User: My target is the Hedgehog N-terminal signalling domain-containing protein from unclassified Microviridae, and my binder is a nanobody. Residues are numbered sequentially along each chain.
Target sequence: MYTVQFKDGVPTNTLENVMRMYMYILSYIHFTIFNKYMVITSTTDGKHGRNSLHYKGLAIDIRTKDKSAMQVNQFVNFVKFHFDKTLDVVLEKDHIHVEYDPK
Starting nanobody sequence, my first reference: QVQLQESGGGLVQAGGSLRLSCAASERLTRLFGIGWFRQAPGREREFLAQINLLNGRTYYAESVKDRTTISRDNAKNTVYLEMNNLNADDTGIYFCAARVFPPGSPEGGYDYWGQGTQVTVSS
All the structures and binding outcomes we discuss are computed by a model, not measured at the bench. The first candidate makes two changes, L53N in CDR2 and F101V in CDR3. How is it predicted to fare against the target compared with the reference?

Advisor: It is predicted to fare worse, so the starting design stays the reference. There, the binder's L53 only grazes the target's Q74, while F101 lies against the target's F83. With both changes made, the model finds no placement it can trust, so there are no new contacts to read. Valine is smaller than phenylalanine and lacks its ring, which may suit an aromatic neighbour less well. L53N came along too, though, so the blame can't be assigned.

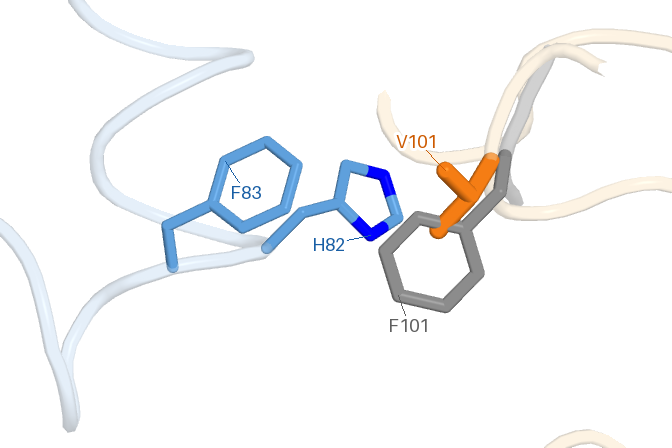
F101V in the binder, with the old side chain in gray, the new one in orange and the target's H82 and F83 in blue. Each close-up shows one of several predicted models, with close polar atoms joined by dashes; some don't hold up in repeat predictions, and the text doesn't count them.

User: The next candidate has a single change in CDR3, V100W. Is binding predicted to be gained or reduced?

Advisor: Gained, according to the prediction, and W100 goes forward into the reference. V100 rests on the target's H82. W100 still covers H82 and also reaches the target's F81. The likely reason is size and aromaticity: tryptophan offers a much broader ring surface than valine to an aromatic pair.

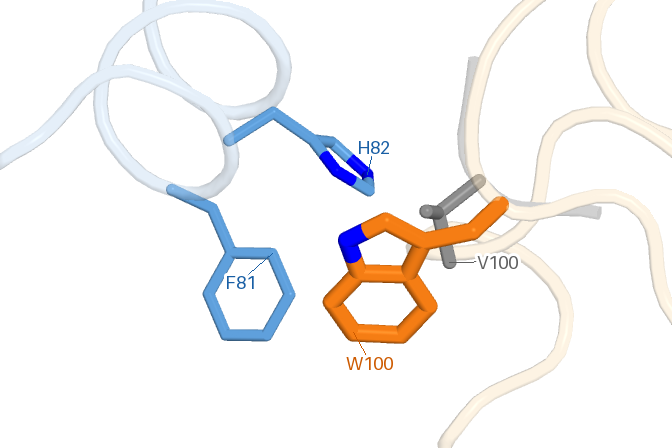
V100W in the binder, beside the target's F81 and H82.

User: On that W100 reference, take F101K, again in CDR3. Does it bring about stronger predicted binding?

Advisor: No, predicted binding weakens, and F101 stays. In the reference F101 sits against the target's F83, whereas K101 makes no steady contact with the target. Probably a flexible, charged chain is a poor stand-in here for an aromatic ring facing another one.

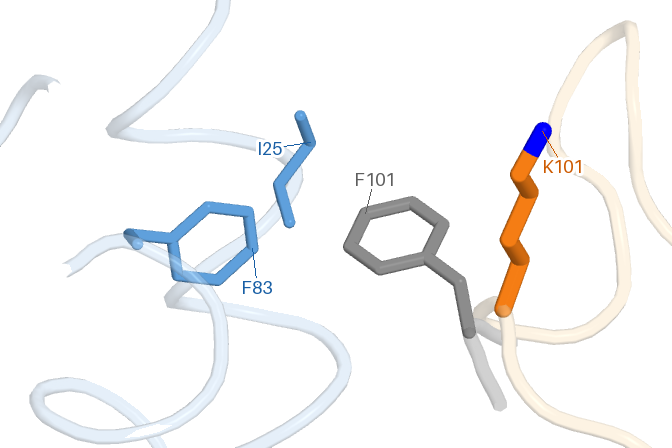
F101K in the binder, with the target's I25 and F83.

User: Now three changes at once: L54M and N55T in CDR2, with F101L in CDR3. Would ordering this candidate be expected to give me a better binder than I have now?

Advisor: No, a far worse one is predicted, and the reference is unchanged. In it, L54 nestles against the target's T32, I33 and F78, and its backbone hydrogen-bonds to Q74. The side chain of N55 hydrogen-bonds to the backbone of T32, and F101 touches F83. The candidate yields no dependable placement, so the fate of these contacts is unknown. Threonine's side chain is shorter than asparagine's, which might cost the bond to T32, but three changes came together and none can be singled out.

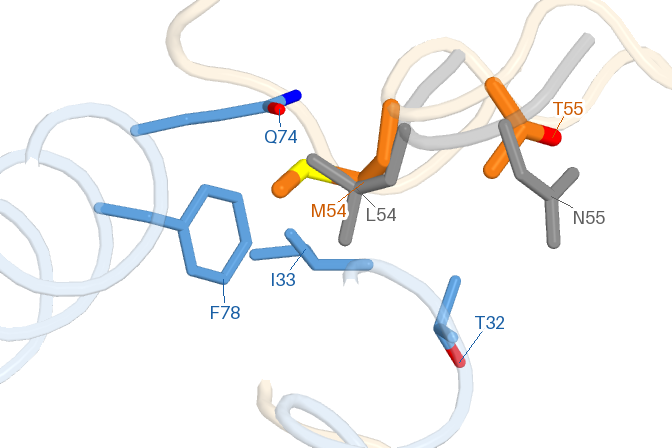
L54M and N55T in the binder, around the target's T32, I33, Q74 and F78.

User: What about G104P alone, in CDR3? How is it predicted to compare with the reference?

Advisor: It is predicted to fare worse, so G104 remains. Neither G104 nor P104 has a steady contact with the target, so the contacts don't explain the result. Proline is much stiffer than glycine, and an indirect effect through the loop is possible, but that is only a guess.

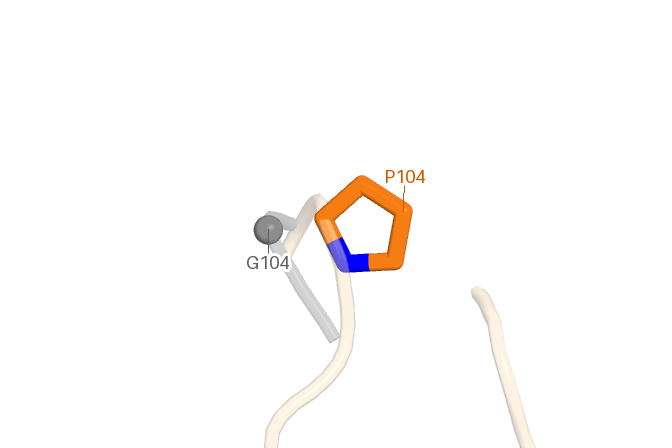
G104P in the binder, with no target residue close enough to be drawn.

User: Next is L54P, a lone change in CDR2. Is binding predicted to be gained or reduced?

Advisor: Reduced, and by a large margin in the prediction; L54 stays. This leucine fills a greasy spot between the target's T32, I33 and F78, while its backbone hydrogen-bonds to Q74. With P54 the model has no reliable placement to offer. Proline is more compact and more rigid than leucine, so it probably can't replace that fit. Here the change stands alone, so the predicted loss belongs to it.

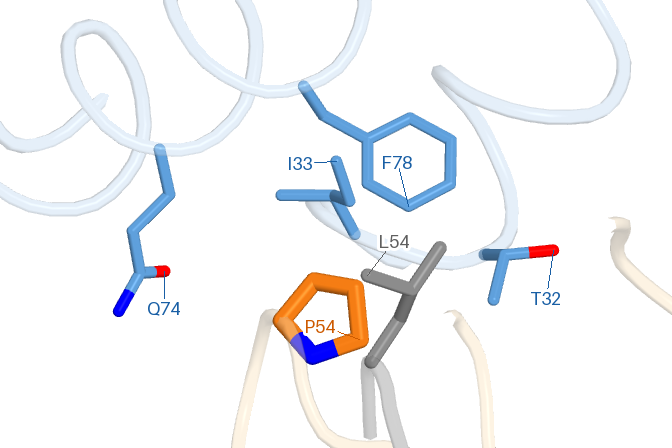
L54P in the binder, with the target's T32, I33, Q74 and F78.

User: The following candidate pairs L31I in CDR1 with R99K in CDR3. Does it bring about stronger predicted binding than the reference?

Advisor: Yes, stronger binding is predicted, and both changes go forward. The contacts hardly account for it: position 31 grazes the target's F78 before and after, and position 99 touches nothing steadily in either version. Both swaps are conservative, since isoleucine is as greasy as leucine and lysine keeps arginine's positive charge. Which one helps, or whether both do, is left open.

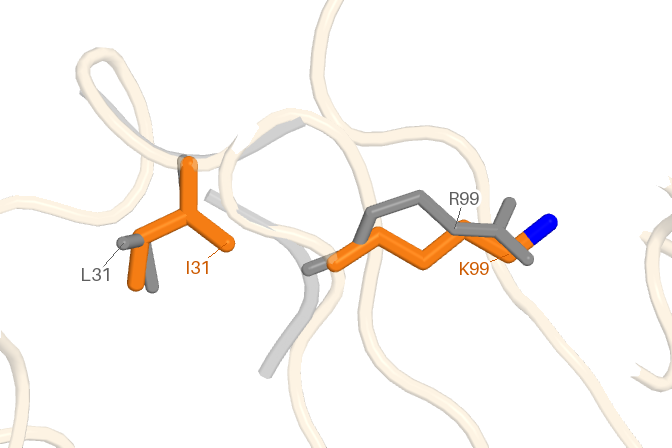
L31I and R99K in the binder, with no target residue close enough to be drawn.

User: With I31 and K99 in place, consider R30L in CDR1 together with W100I in CDR3. Would that be expected to give me a better binder?

Advisor: No, a worse binder is predicted, and the reference keeps R30 and W100. R30 lies on the target's F81, and its backbone hydrogen-bonds to H82; L30 retains both and adds N77. I100 still meets H82 but gives up the F81 contact that W100 had. Elsewhere, E26 gains F81 and F101 gains I25, while L54 loses its backbone bond to Q74 and P102 loses I29. The smaller, ringless isoleucine is the likelier culprit, though the pair was not separated.

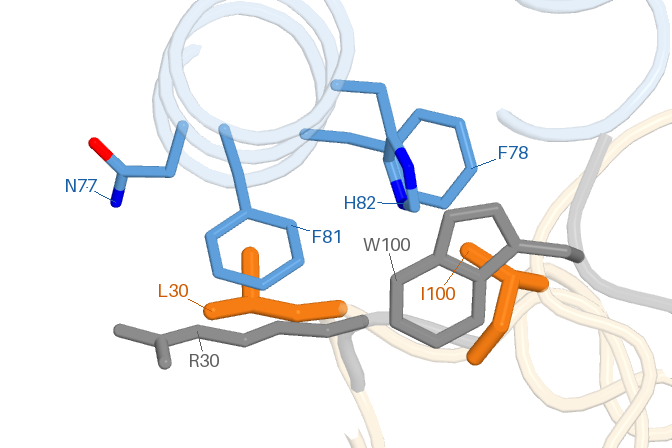
R30L and W100I in the binder, near the target's N77, F78, F81 and H82.

User: Another triple: R30S and I31F in CDR1, plus P103M in CDR3. How is it predicted to fare?

Advisor: Far worse than the reference, by the prediction, so none of the three is kept. Before the changes, R30 covers the target's F81 and bonds through its backbone to H82, I31 skims F78, and P103 skims Y28. Afterwards the model can't place the complex with any confidence. Serine is small and polar, so it may cover F81 poorly, but the other two changes could matter just as much.

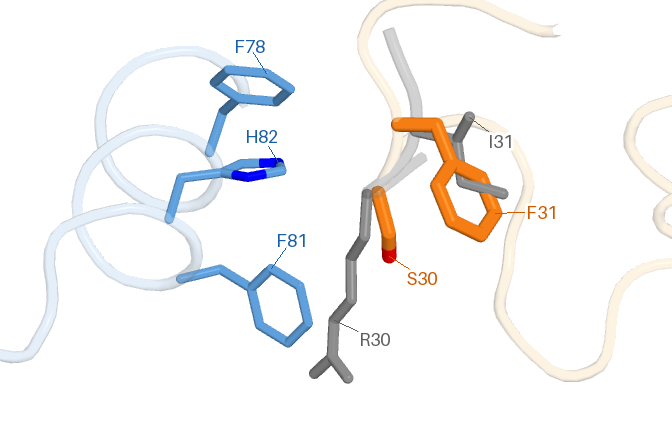
R30S and I31F in the binder, with the target's F78, F81 and H82.

User: Let's put F101K on the current reference, which now carries W100, I31 and K99. Is binding predicted to be gained or reduced?

Advisor: Neither; it is predicted to be about unchanged, and the reference keeps F101. In this context F101 touches both H82 and F83 of the target. K101 gives up F83 but stays against H82, unlike the earlier test of the same change, where lysine had no steady contact. The binder's P102 also picks up the target's F78, which may offset the loss.

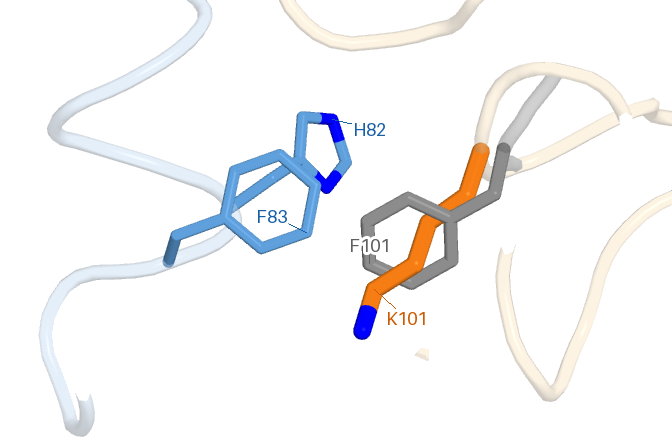
F101K in the binder, with the target's H82 and F83.

User: Now R30H in CDR1 with F101L and G104P in CDR3. Does this candidate bring about stronger predicted binding?

Advisor: Yes, stronger binding is predicted, and all three changes go forward. H30 preserves the contact with the target's F81 and the backbone bond to H82. L101 keeps F101's contacts with H82 and F83 and adds F78, plausibly because leucine is greasy and suits phenylalanine neighbours. P104 loses a glancing touch on Y28, and E26 gains F81. The gain belongs to the set: G104P alone was predicted to hurt an earlier reference, so its part here is unclear.

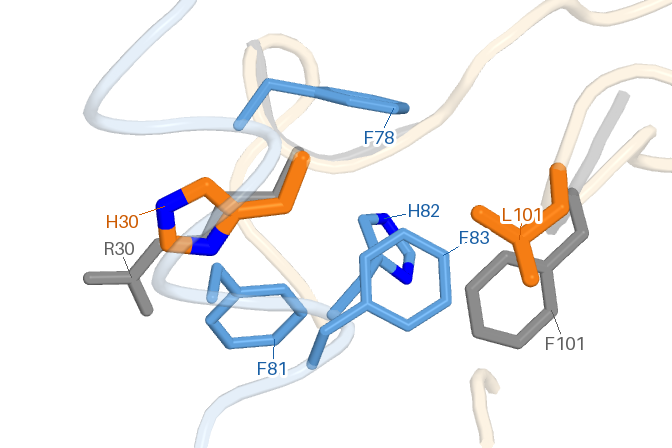
R30H and F101L in the binder, around the target's F78, F81, H82 and F83.

User: From there, try L101K by itself in CDR3. Would I be expected to get a better binder than I have now?

Advisor: No, an equivalent binder is predicted, so L101 stays in the reference. K101 remains against the target's H82 and F83 but lets go of F78. The binder's F32 and P102 both take up F78 instead, which probably balances the account.

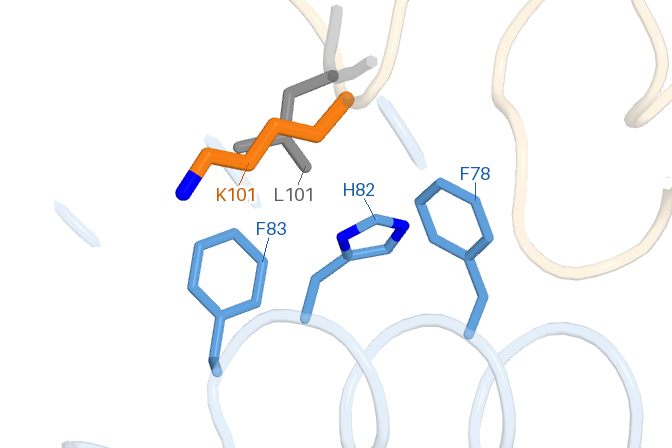
L101K in the binder, with the target's F78, H82 and F83.

User: And L101K combined with H30L in CDR1? How is that predicted to compare with the same reference?

Advisor: It is predicted to fare better, and both changes go forward. L30 keeps the contact with the target's F81 and the backbone bond to H82. K101 again trades F78 for new F78 contacts from F32 and P102, and P103 now reaches I25. Since L101K alone left the prediction level, the gain points to H30L, or to the two acting together. Leucine is greasier than histidine, which may suit F81.

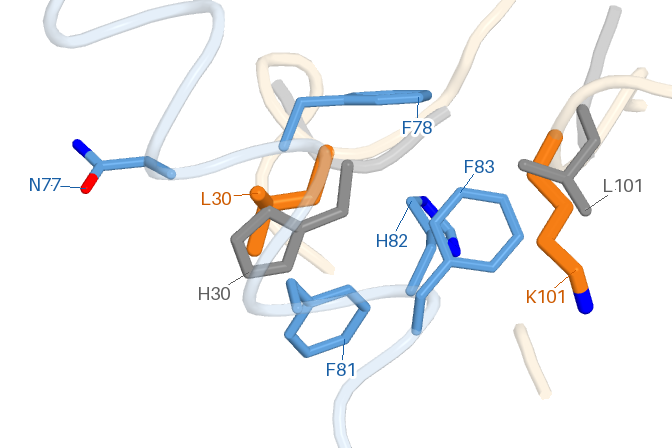
H30L and L101K in the binder, near the target's N77, F78, F81, H82 and F83.

User: On this L30 and K101 reference, the next candidate has L30Y in CDR1 with N52T and N55S in CDR2. Is binding predicted to be gained or reduced?

Advisor: Reduced, by a large margin in the prediction, and the reference stands. Y30 keeps L30's contacts with the target's F81 and H82, and T52 brushes T32 just as N52 did. The visible difference is at position 55: S55 still touches T32, but the side-chain hydrogen bond to its backbone is gone. Serine's shorter side chain may not reach. That is the best clue, not proof, because the three changes were made together.

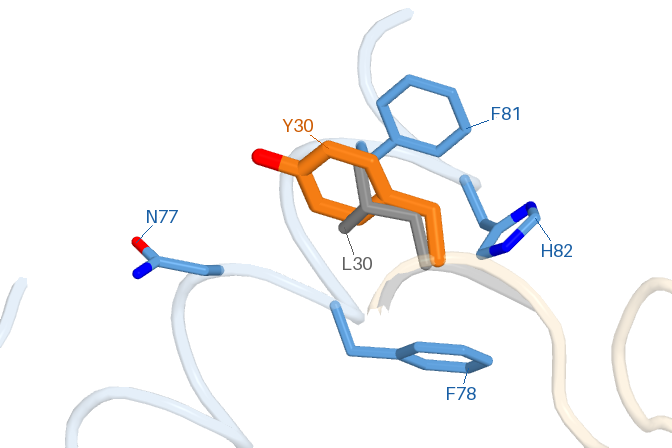
L30Y in the binder, with the target's N77, F78, F81 and H82.

User: What of L30F in CDR1 with L54I in CDR2? Does it bring about stronger predicted binding?

Advisor: No, predicted binding weakens greatly, so L30 and L54 remain. F30 makes the same contacts as L30, and I54 still lies against the target's T32, I33 and F78. Two hydrogen bonds vanish, however: the one from the backbone of residue 54 to Q74, and the one from N55's side chain to the backbone of T32. Isoleucine has leucine's size but a different shape, which may unsettle this loop. L30F can't be cleared of blame.

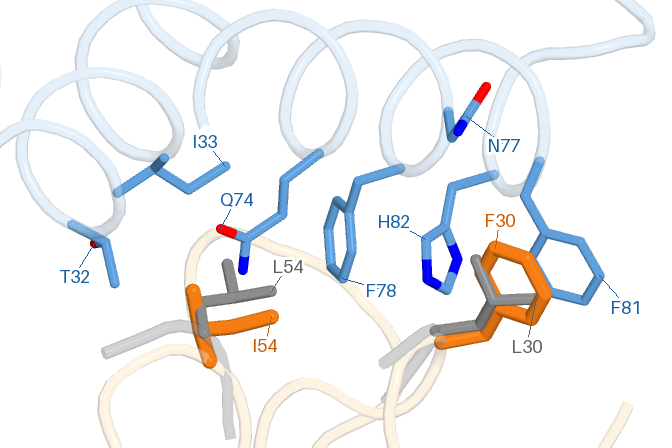
L54I and L30F in the binder, with the target's T32, I33, Q74, N77, F78, F81 and H82.

User: Then a single CDR2 change, R57L. Would ordering it be expected to give me a better binder?

Advisor: No, an equivalent one is predicted, and R57 stays. Neither the arginine nor the leucine has a steady contact with the target, so swapping a charged side chain for a greasy one probably has little to act on here.

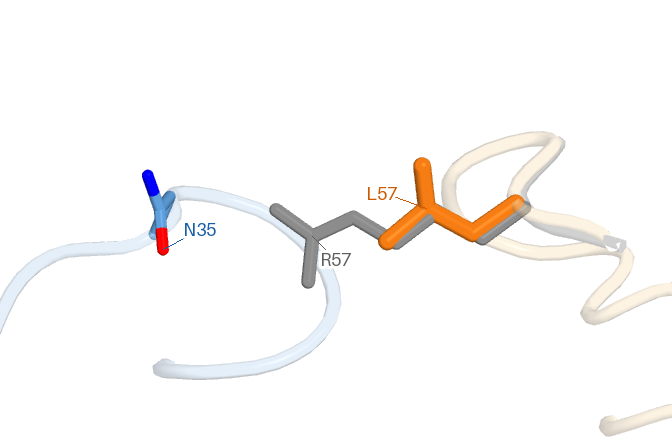
R57L in the binder, with the target's N35.

User: Next, I31V in CDR1 and L53I in CDR2. How is this pair predicted to fare against the reference?

Advisor: Far worse, by the prediction, and neither change is kept. At the altered positions little happens: V31 skims the target's F78 as I31 did, and residue 53 has no steady contact either way. The losses lie elsewhere, in L54's backbone bond to Q74 and K101's contact with F83. Such mild swaps may act indirectly, through the loops, but the contacts don't show how or which one is responsible.

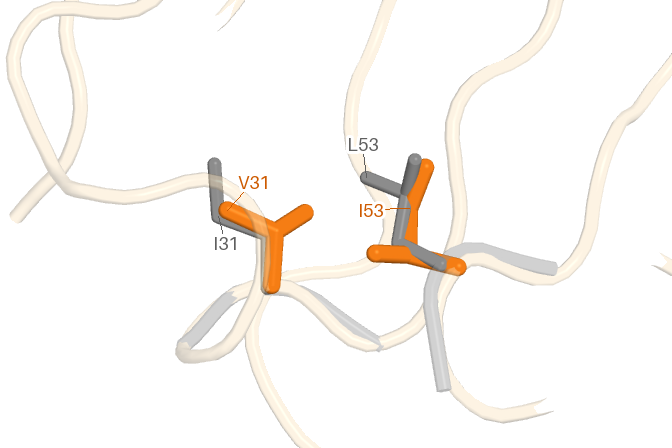
I31V and L53I in the binder, with no target residue close enough to be drawn.

User: Now F32I in CDR1 with P102T in CDR3. Is binding predicted to be gained or reduced?

Advisor: Reduced, again by a large margin in the prediction, so F32 and P102 stay. F32 touches the target's Y28, T32 and F78; I32 loses T32. P102 touches Y28, I29 and F78, while T102 has no steady contact at all. P103 and P104 both gain Y28, apparently without making up the difference. Isoleucine lacks the aromatic ring and threonine is more polar than proline, so both probably suit this greasy surface less well, in shares that can't be told apart.

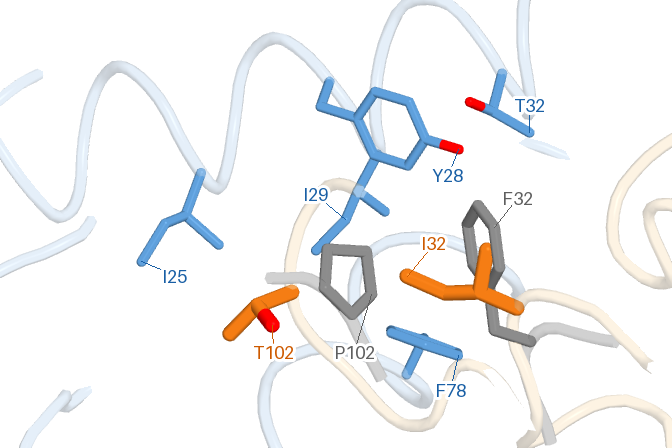
F32I and P102T in the binder, around the target's I25, Y28, I29, T32 and F78.

User: That was the last candidate. Which design is best overall?

Advisor: The reference set by H30L with L101K. Relative to the start it carries R30L, L31I, R99K, V100W, F101K and G104P, and it is predicted to bind far better than the starting nanobody.
Best design sequence: QVQLQESGGGLVQAGGSLRLSCAASERLTLIFGIGWFRQAPGREREFLAQINLLNGRTYYAESVKDRTTISRDNAKNTVYLEMNNLNADDTGIYFCAAKWKPPPSPEGGYDYWGQGTQVTVSS

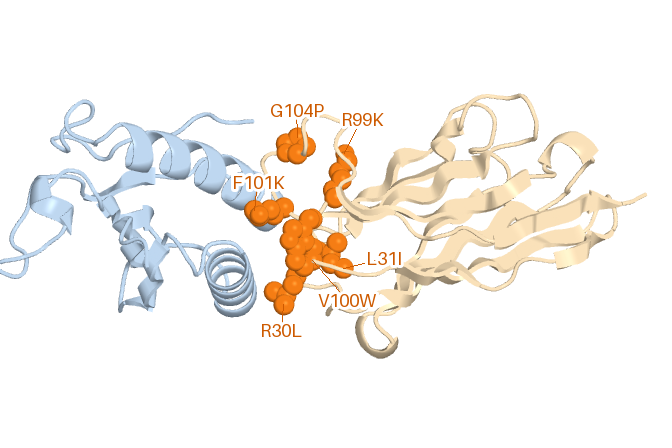
The whole complex, target in pale blue and binder in pale orange, with the side chains that differ from the start as orange spheres.

User: So what does this target want from a binder?

Advisor: The predictions favor greasy and aromatic side chains against a largely greasy patch, helped by a few well-placed hydrogen bonds. At position 100 they favor a broad aromatic, tryptophan, over valine, and probably over isoleucine. At 54 they favor leucine: proline alone was predicted to be very costly, and methionine and isoleucine appeared only in candidates that fell far behind. Asparagine looks best at 55, where its side chain bonds to the backbone of the target's T32; threonine and serine both came with large predicted losses, though never alone.

F32 and P102 cover the Y28, I29, T32 and F78 side of the target and are best left as they are, with the caveat that they were only changed together. Position 30 should cover F81 while its backbone bonds to H82. Leucine is favored there, but tyrosine and phenylalanine kept those contacts too and were never judged alone.

Position 101 is more forgiving: phenylalanine, leucine and lysine can come out level, depending on the rest of the design. Position 104 also depends on context, and 57 seems free to vary. Above all, the predictions advise against disturbing the CDR2 contacts at 54 and 55, or trading the large ring at 100 for something small. Even mild swaps at 31 and 53 deserve caution, since together they were predicted to cost a great deal.